A binder for the protein GrpE from Lactobacillaceae faces a problem of shape and solubility. The site is mostly helical, with leucine, valine and alanine side chains bordered by polar and charged ones. A partner must cover the nonpolar surface without crowding it or stranding polar groups away from water. Here the partner is a 93-residue minibinder. All structures and changes in binding described below are predictions, not measurements.

Target sequence: MAKDKQTPEEEVEETVETPDVDTETTEAVEIDPMVAMEAKVAEAEDKYLRAHAEMQNMQTRFAKEQAQAVKYASQKLAKSVLPALDNLERALQVEADDDAAKQIKTGVEMVYKTLASALEDNDIKAVGAEGEPFDPNFHQAIQSVPADEDHPADTIAQVLQKGYVLADRVIRPAMVAVYN

Starting binder: HPSLLTRQVLNILELIYKVLKKGAKDRKLSKALAESAIELAVALAEDEKTRKKAKKYFKEALDNITEENFEEGITEVVKAIVDFAKEQVKKAQ

Predicted structure:
Amino acid sequence: MAKDKQTPEEEVEETVETPDVDTETTEAVEIDPMVAMEAKVAEAEDKYLRAHAEMQNMQTRFAKEQAQAVKYASQKLAKSVLPALDNLERALQVEADDDAAKQIKTGVEMVYKTLASALEDNDIKAVGAEGEPFDPNFHQAIQSVPADEDHPADTIAQVLQKGYVLADRVIRPAMVAVYN
Amino acid sequence: HPSLLTRQVLNILELIYKVLKKGAKDRKLSKALAESAIELAVALAEDEKTRKKAKKYFKEALDNITEENFEEGITEVVKAIVDFAKEQVKKAQ
């Protein structure tokens, strides 16, 4: 009903008189074509504005989701390579007693530094160092050591396994011994 | 194209192979490198079933290297680890 329609409406002054009609029939009111067109324009504008707002909301949500996906894209792989870092750190603690051991230990150190650098390039940083205050957001205490005058309670005594964060997200807490 | 971290992990696997090929006389440190290579390569596989099978396979290969052929054996196992990793990255594309 582009222009008319029925609609429900009031209009022409035509009267049908029937005595004793059980019900009054209301004729559709004739609407000025200009007023009807204005209503259709208003409805179309409202639908356009609602659709545009919904599209802007979807664009905002999509941009946020995409930014978060890019920010954390390396999280799964980073978590999966941490055991390799742990193995290399453990190997570096081994004393190299002869020239063959010293030669390969230099290689182990180079591999470790290269992998650590790769993580930093991807915004992944180690957490947990001796002497730092214990923070349960970043550290997990799995041992305790008696505190003394030189080692305040609630500070890290030893890093048993390094933790890692990706930007502001903890991938793995540090496993530490804490003075208490 | 693979992510930056994925490409860096492949380069590190190649580095481990080069280090062992230069000299793998110290058994303890050579195995530490090879075990790290296993973890890095397995991390590049998308499927958990594949990760578990590959990890078991390569660890058994390391354990079966004889003392007599240790240097050659460990470099051959690590080469297979690197080839597996390259294949996993290729499959993911």

The binder lays its first two helices against the target. Binder residues discussed here are numbered 51 or below, and target residues 74 or above. Each design is compared with the parent, the best design up to that point.

## Design 1: T6F/S36W

Binder T6 only grazes target L77, while S36 lies against A84 and L88 and hydrogen-bonds to the A84 backbone. With both replaced by aromatic residues, the design is predicted to bind much more weakly and has no reliable docked structure. Tryptophan lacks the serine hydroxyl and probably needs more room than the site offers, though T6F may contribute too.

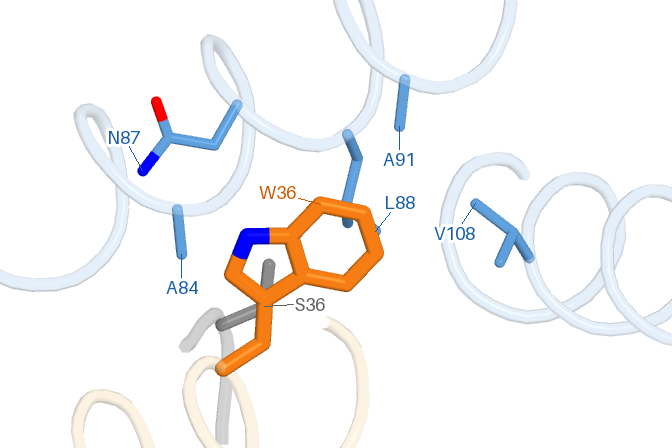
S36W near target A84, N87 and L88, with the old side chain gray, the new one orange and target residues blue. Each close-up shows one of several predicted models, with close polar atoms joined by dashes; a bond that most other predictions lack is treated as absent in the text.

## Design 2: A43R/L44V

In the binder's second helix, A43 rests on target S80 and L44 on L77. This pair of substitutions ranks far lower than the parent, and its placement on the target is uncertain. Arginine may be too long for the space alanine occupies, and valine too short to reach L77.

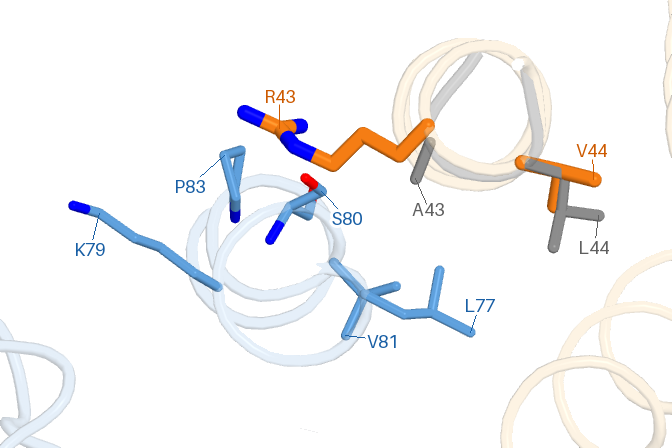
A43R/L44V laid onto the parent's pose, near target L77, S80 and V81.

## Design 3: L33K/E39R

Binder L33 sits against target I104, V108 and V111, and E39 against P83 and A84. Making both positions basic is expected to reduce affinity sharply. No trustworthy complex emerges, but a likely cost is the lysine charge, which would have to shed water among hydrocarbon side chains.

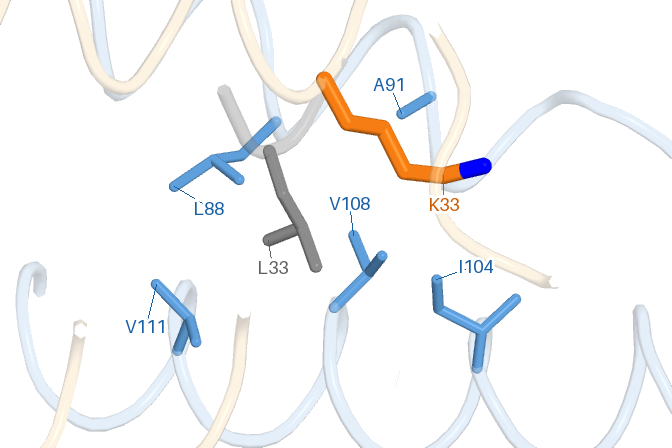
L33K laid onto the parent's pose, near target I104, V108 and V111.

## Design 4: L5Y/K22H

Binder L5 nestles among target L77, A78, A118, L119 and N122, whereas K22 just brushes Q103. The design scores far below the parent and cannot be placed with confidence. Since L5 is the more enclosed of the two, a poor fit of the rigid tyrosine ring is the likelier explanation.

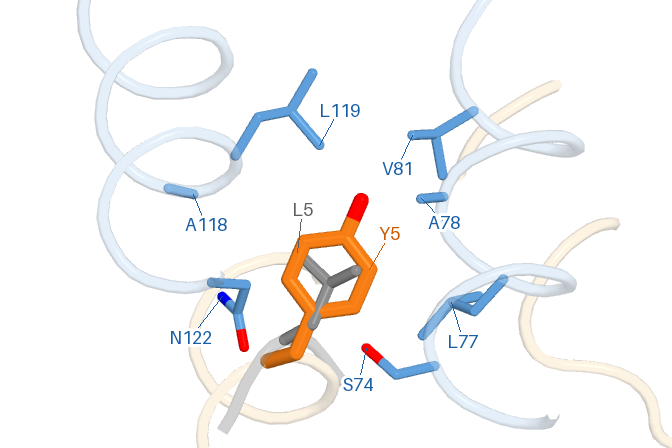
L5Y among target L77, A78, A118, L119 and N122.

## Design 5: L29I/A43T

Binder L29 contacts target A91, A101, I104 and K105, and A43 contacts S80. Together the substitutions are predicted to impair binding greatly. I29 trades A91 for V94, T43 adds V81, and binder A32 picks up A91, but L33 loses I104 and L44 loses L77. Both new residues branch at the beta carbon, and bulk so near the backbone may lift neighboring leucines off the target.

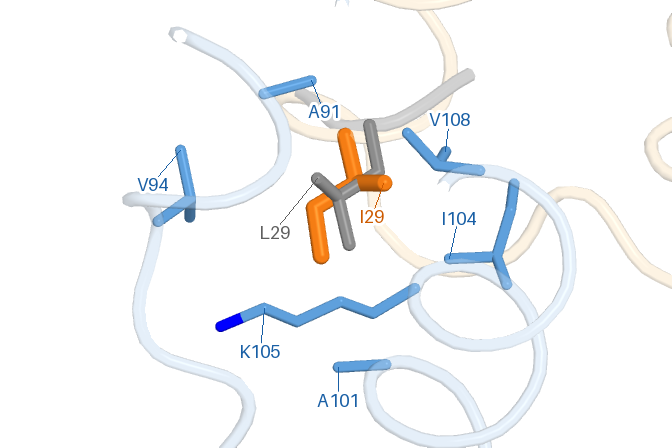
L29I near target A91, V94, A101, I104 and K105.

## Design 6: L15F/L44V

The leucines replaced here meet target M110 and V111 (L15) and L77 (L44). The result is expected to be a much weaker binder. F15 finds no new partners, and V44 scarcely reaches L77. Thinner packing there may outweigh the easing of a like-charge approach between binder D26 and target D98, although the phenylalanine could also fit badly.

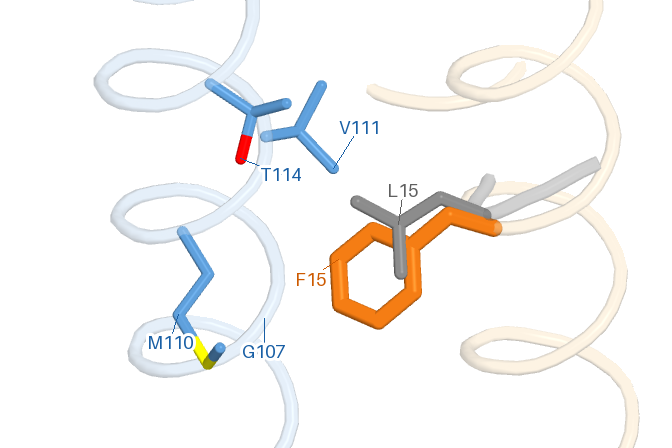
L15F near target M110, V111 and T114.

## Design 7: A43I/L44K

Binder A43 and L44, which cover target S80 and L77, become isoleucine and lysine. The design ranks far lower. I43 touches both L77 and S80, but K44 makes only glancing contact with L77, and binder L5 loses A78. Binder R51 is no longer close to the like-charged target K76, yet this does not rescue the design. Isoleucine at 43 seems unable to stand in for leucine at 44.

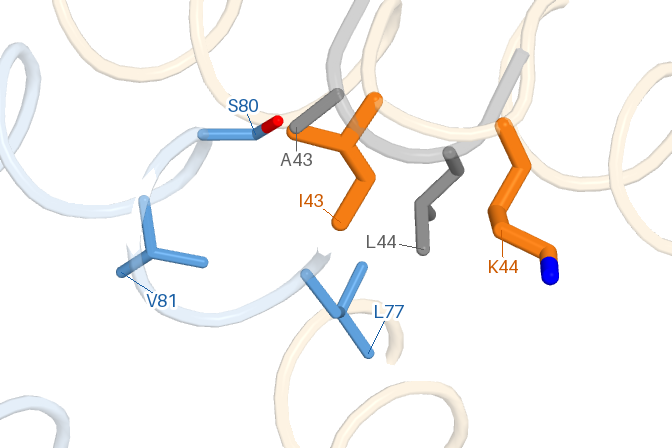
A43I/L44K near target L77, S80 and V81.

## Design 8: A24L/A43Q

A24, in a binder loop, has slight contact with target I104, and A43 faces S80. Enlarging both is predicted to impair binding severely, leaving the docking in doubt. Arginine, threonine, isoleucine and glutamine at 43 differ in chemistry but are all larger than alanine, which suggests limited space.

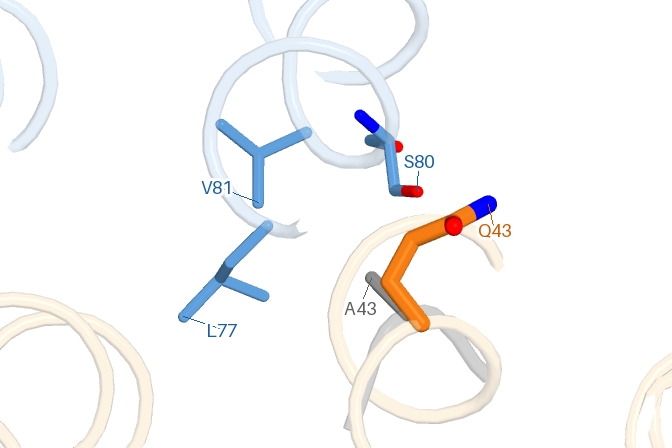
A43Q laid onto the parent's pose, near target L77, S80 and V81.

## Design 9: K22L/A43M

Binder K22 skims target Q103, and A43 lies on S80. With leucine and methionine in their places, the design scores far below the parent and yields no dependable structure of the complex. Even a flexible, nonpolar chain may be too large at 43, although every test of this position includes another substitution.

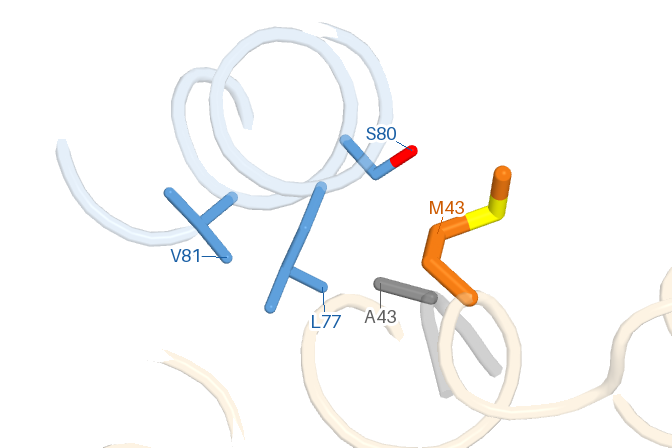
A43M near target L77, S80 and V81.

## Design 10: L4Q/L5N

Binder L4 is at the fringe, near target N122, while L5 fills the hollow lined by L77, A78, A118 and L119. Two amides here are expected to reduce affinity greatly, and the binding geometry is unresolved. Asparagine is roughly leucine-shaped, but its polar end would probably find few hydrogen-bond partners in the hollow.

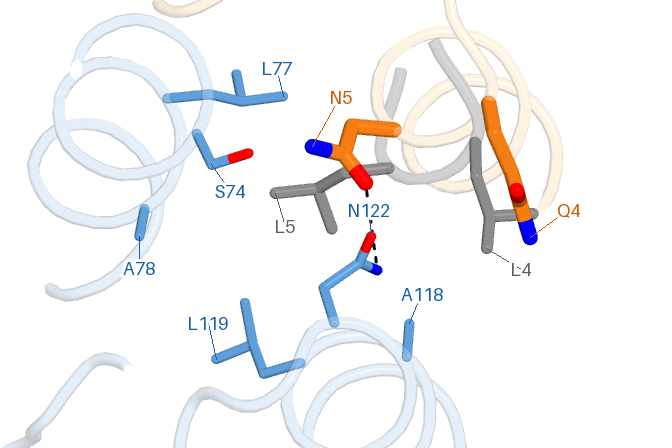
L4Q/L5N near target L77, A118, L119 and N122.

## Design 11: L5I/Q8L

Beside L5 and its hollow, binder Q8 touches target A118 and hydrogen-bonds to D121 and N122. This more hydrophobic design ranks far lower, with no convincing fit to the target. Leucine cannot make the glutamine's hydrogen bonds, and isoleucine branches differently from leucine, so either substitution could be responsible.

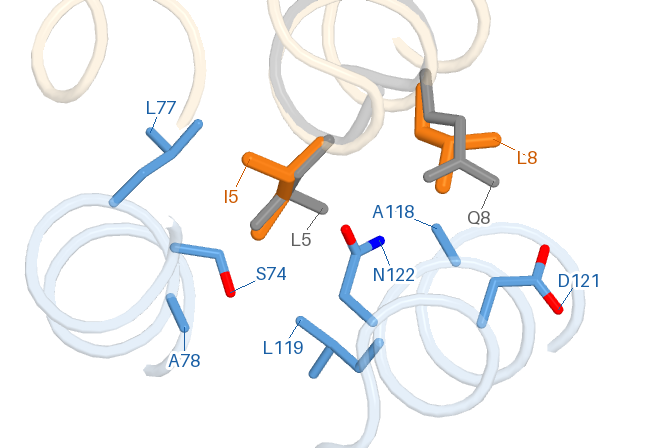
L5I/Q8L laid onto the parent's pose, near target L77, A118, D121 and N122.

## Design 12: L5V/I12V

Binder I12 covers target T114 and L115, and L5 reaches L77, L119 and their neighbors. Each loses a carbon. A much weaker binder is expected, and its orientation is uncertain. The shorter chains probably leave gaps. Taken with the tyrosine, asparagine and isoleucine designs, this suggests that position 5 needs leucine's shape as well as its hydrophobicity.

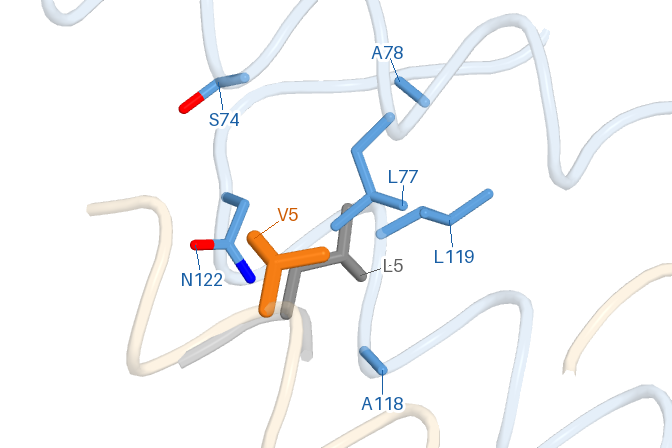
L5V among target L77, A78, A118 and L119.

## Design 13: S36M/E39M

Binder S36 bonds to the backbone of target A84 and touches L88, while E39 leans on P83 and A84. The two methionines are predicted to impair binding heavily, and no credible arrangement is found. Like tryptophan, methionine at 36 adds bulk and removes the hydroxyl, so the position may call for something small and polar.

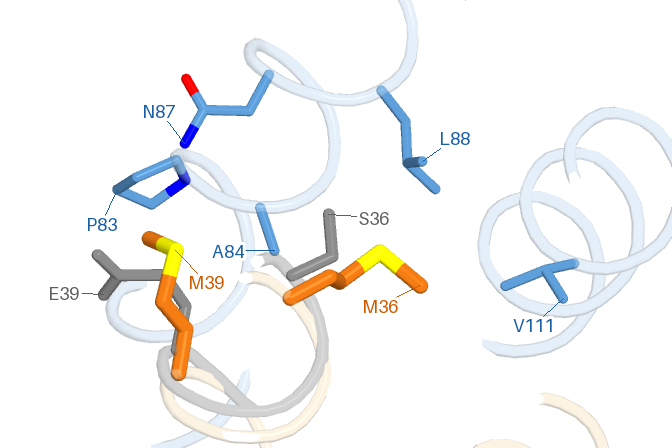
S36M/E39M near target P83, A84, N87 and L88.

## Design 14: L33K/E46M

Binder L33 lies on target I104, V108 and V111, and loop residue E46 hardly touches K76. The design scores far below the parent, without a well-defined complex. L33K has now fared poorly with two different companions, which strengthens the inference that this patch disfavors charge.

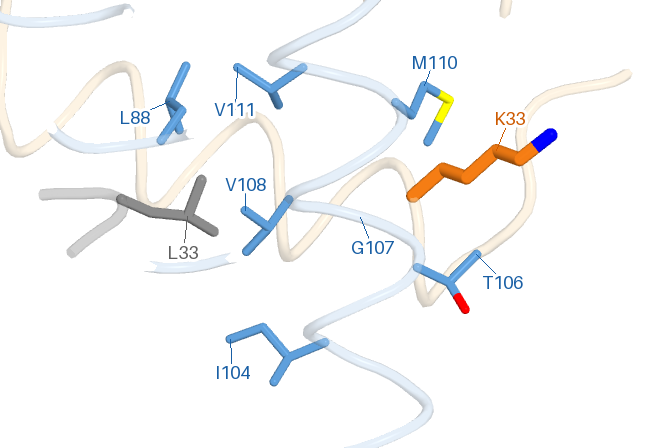
L33K laid onto the parent's pose, near target L88, I104, V108 and V111.

## Design 15: L29D/L40N

Binder L29 meets target A91, A101, I104 and K105, and L40 meets V81, A84 and L115. Short polar replacements are expected to reduce affinity drastically, and the docked position is unreliable. Although aspartate could in principle pair with K105, the loss of nonpolar packing at both sites probably dominates.

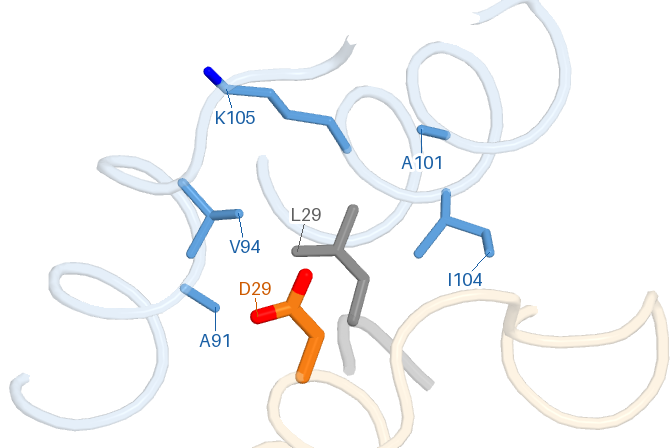
L29D near target A91, A101, I104 and K105.

## Design 16: V9I/I16M

In the binder's first helix, V9 barely reaches target V81, and I16 rests on V111. The pair is predicted to improve binding greatly, and this design becomes the parent. I9 now presses on L77 and M16 keeps V111, while binder L33 loses I104. Isoleucine's extra carbon may fill space beside L77, and flexible methionine may settle more comfortably on V111. The contacts alone do not explain so large a gain or show which substitution supplies it.

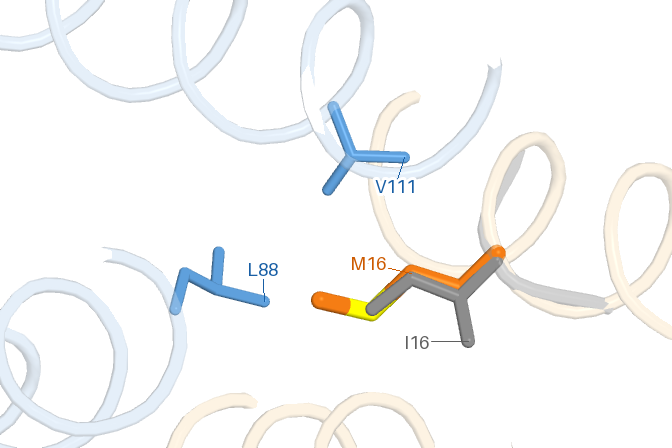
I16M near target L88 and V111.

## Design 17: L29Y/E39D

In the parent, which carries V9I/I16M, binder L29 contacts target A91, A101, I104 and K105, and E39 contacts P83 and A84. The design ranks higher and becomes the parent in turn. Y29 gives up A91, adds A96 and V108, and hydrogen-bonds to the V94 backbone. D39 retains only A84. Elsewhere, binder D26 gains I104, and both S36 and the A32 backbone hydrogen-bond to target N87.

Unlike isoleucine or aspartate, tyrosine offers a broad ring and a far-reaching hydroxyl, which plausibly suit a site where nonpolar side chains adjoin loop backbone. The shorter D39 may also help the helix approach N87, so the credit cannot be assigned to either alone.

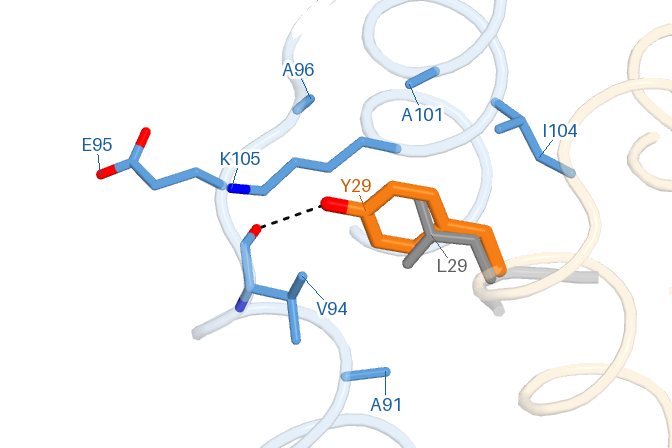
L29Y near target V94, A96, A101, I104 and K105.

## Design 18: D26E/S30D

Binder D26 touches target A101 and I104 and lies near the like-charged D98, while S30 grazes I104. The design is expected to be a weaker binder than the parent, which is retained. E26 shifts to A100, and D30 sits loosely by A91, I104 and V108. Binder K28 gains a salt bridge to D98 and contact with A100, and A32 gains A91. However, Y29 loses A96 and its hydrogen bond to V94, and L5 loses A78. These losses, along with a carboxylate beside nonpolar residues, seem to outweigh the new ion pair.

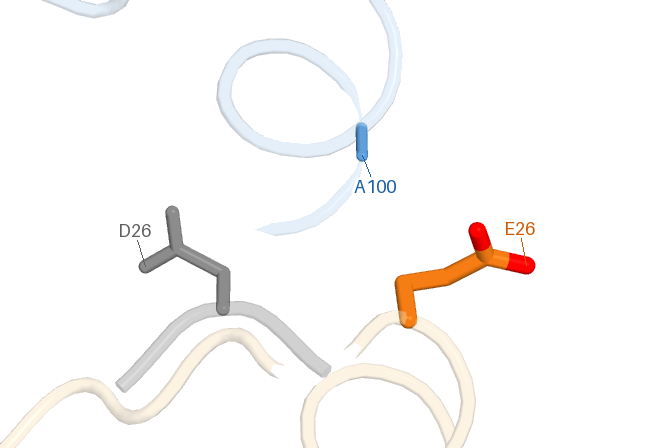
D26E near target A100, with the parent laid onto the new pose.

## What the site asks of a binder

The best design overall is design 17, which carries V9I/I16M/L29Y/E39D. It ranks far higher than the starting binder, and its interface is predicted with confidence.

Final binder: HPSLLTRQILNILELMYKVLKKGAKDRKYSKALAESAIDLAVALAEDEKTRKKAKKYFKEALDNITEENFEEGITEVVKAIVDFAKEQVKKAQ

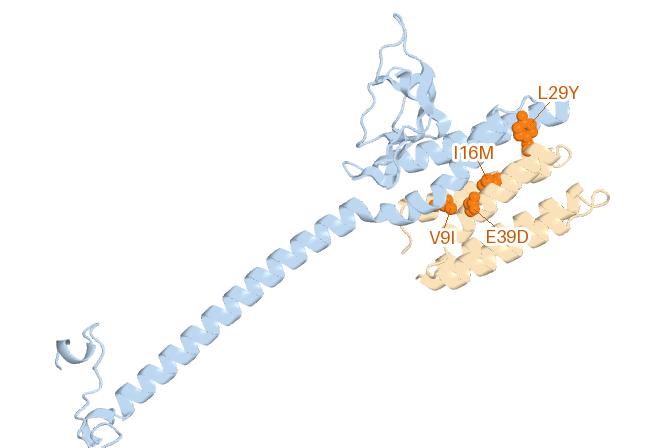
The final complex, with the target pale blue, the binder pale orange and side chains that differ from the start shown as orange spheres.

Because the substitutions come in pairs, preferences at single positions remain inferences. The predictions favor a well-fitted nonpolar core. On the binder's first helix, that means leucine at 5 in the hollow around target L77 and L119, isoleucine at 9 against L77, and I12, L15 and M16 along the stretch from M110 to L115. On the second, it means leucines at 33, 40 and 44, covering target V108/V111, V81/L115 and L77 respectively.

Polar groups are favored where they have partners: binder Q8 with target D121 and N122, a small S36 with A84 and N87, and Y29 with the V94 backbone, its ring lying on nonpolar surface. A short aspartate is accommodated at 39, and alanine suits the close approach of position 43 to target S80.

The predictions argue against added bulk at 36 or 43, reshaping L5, shortening the core side chains, and putting charges or amides in place of packed leucines. They also disfavor gaining a peripheral salt bridge at the expense of the contacts made by Y29.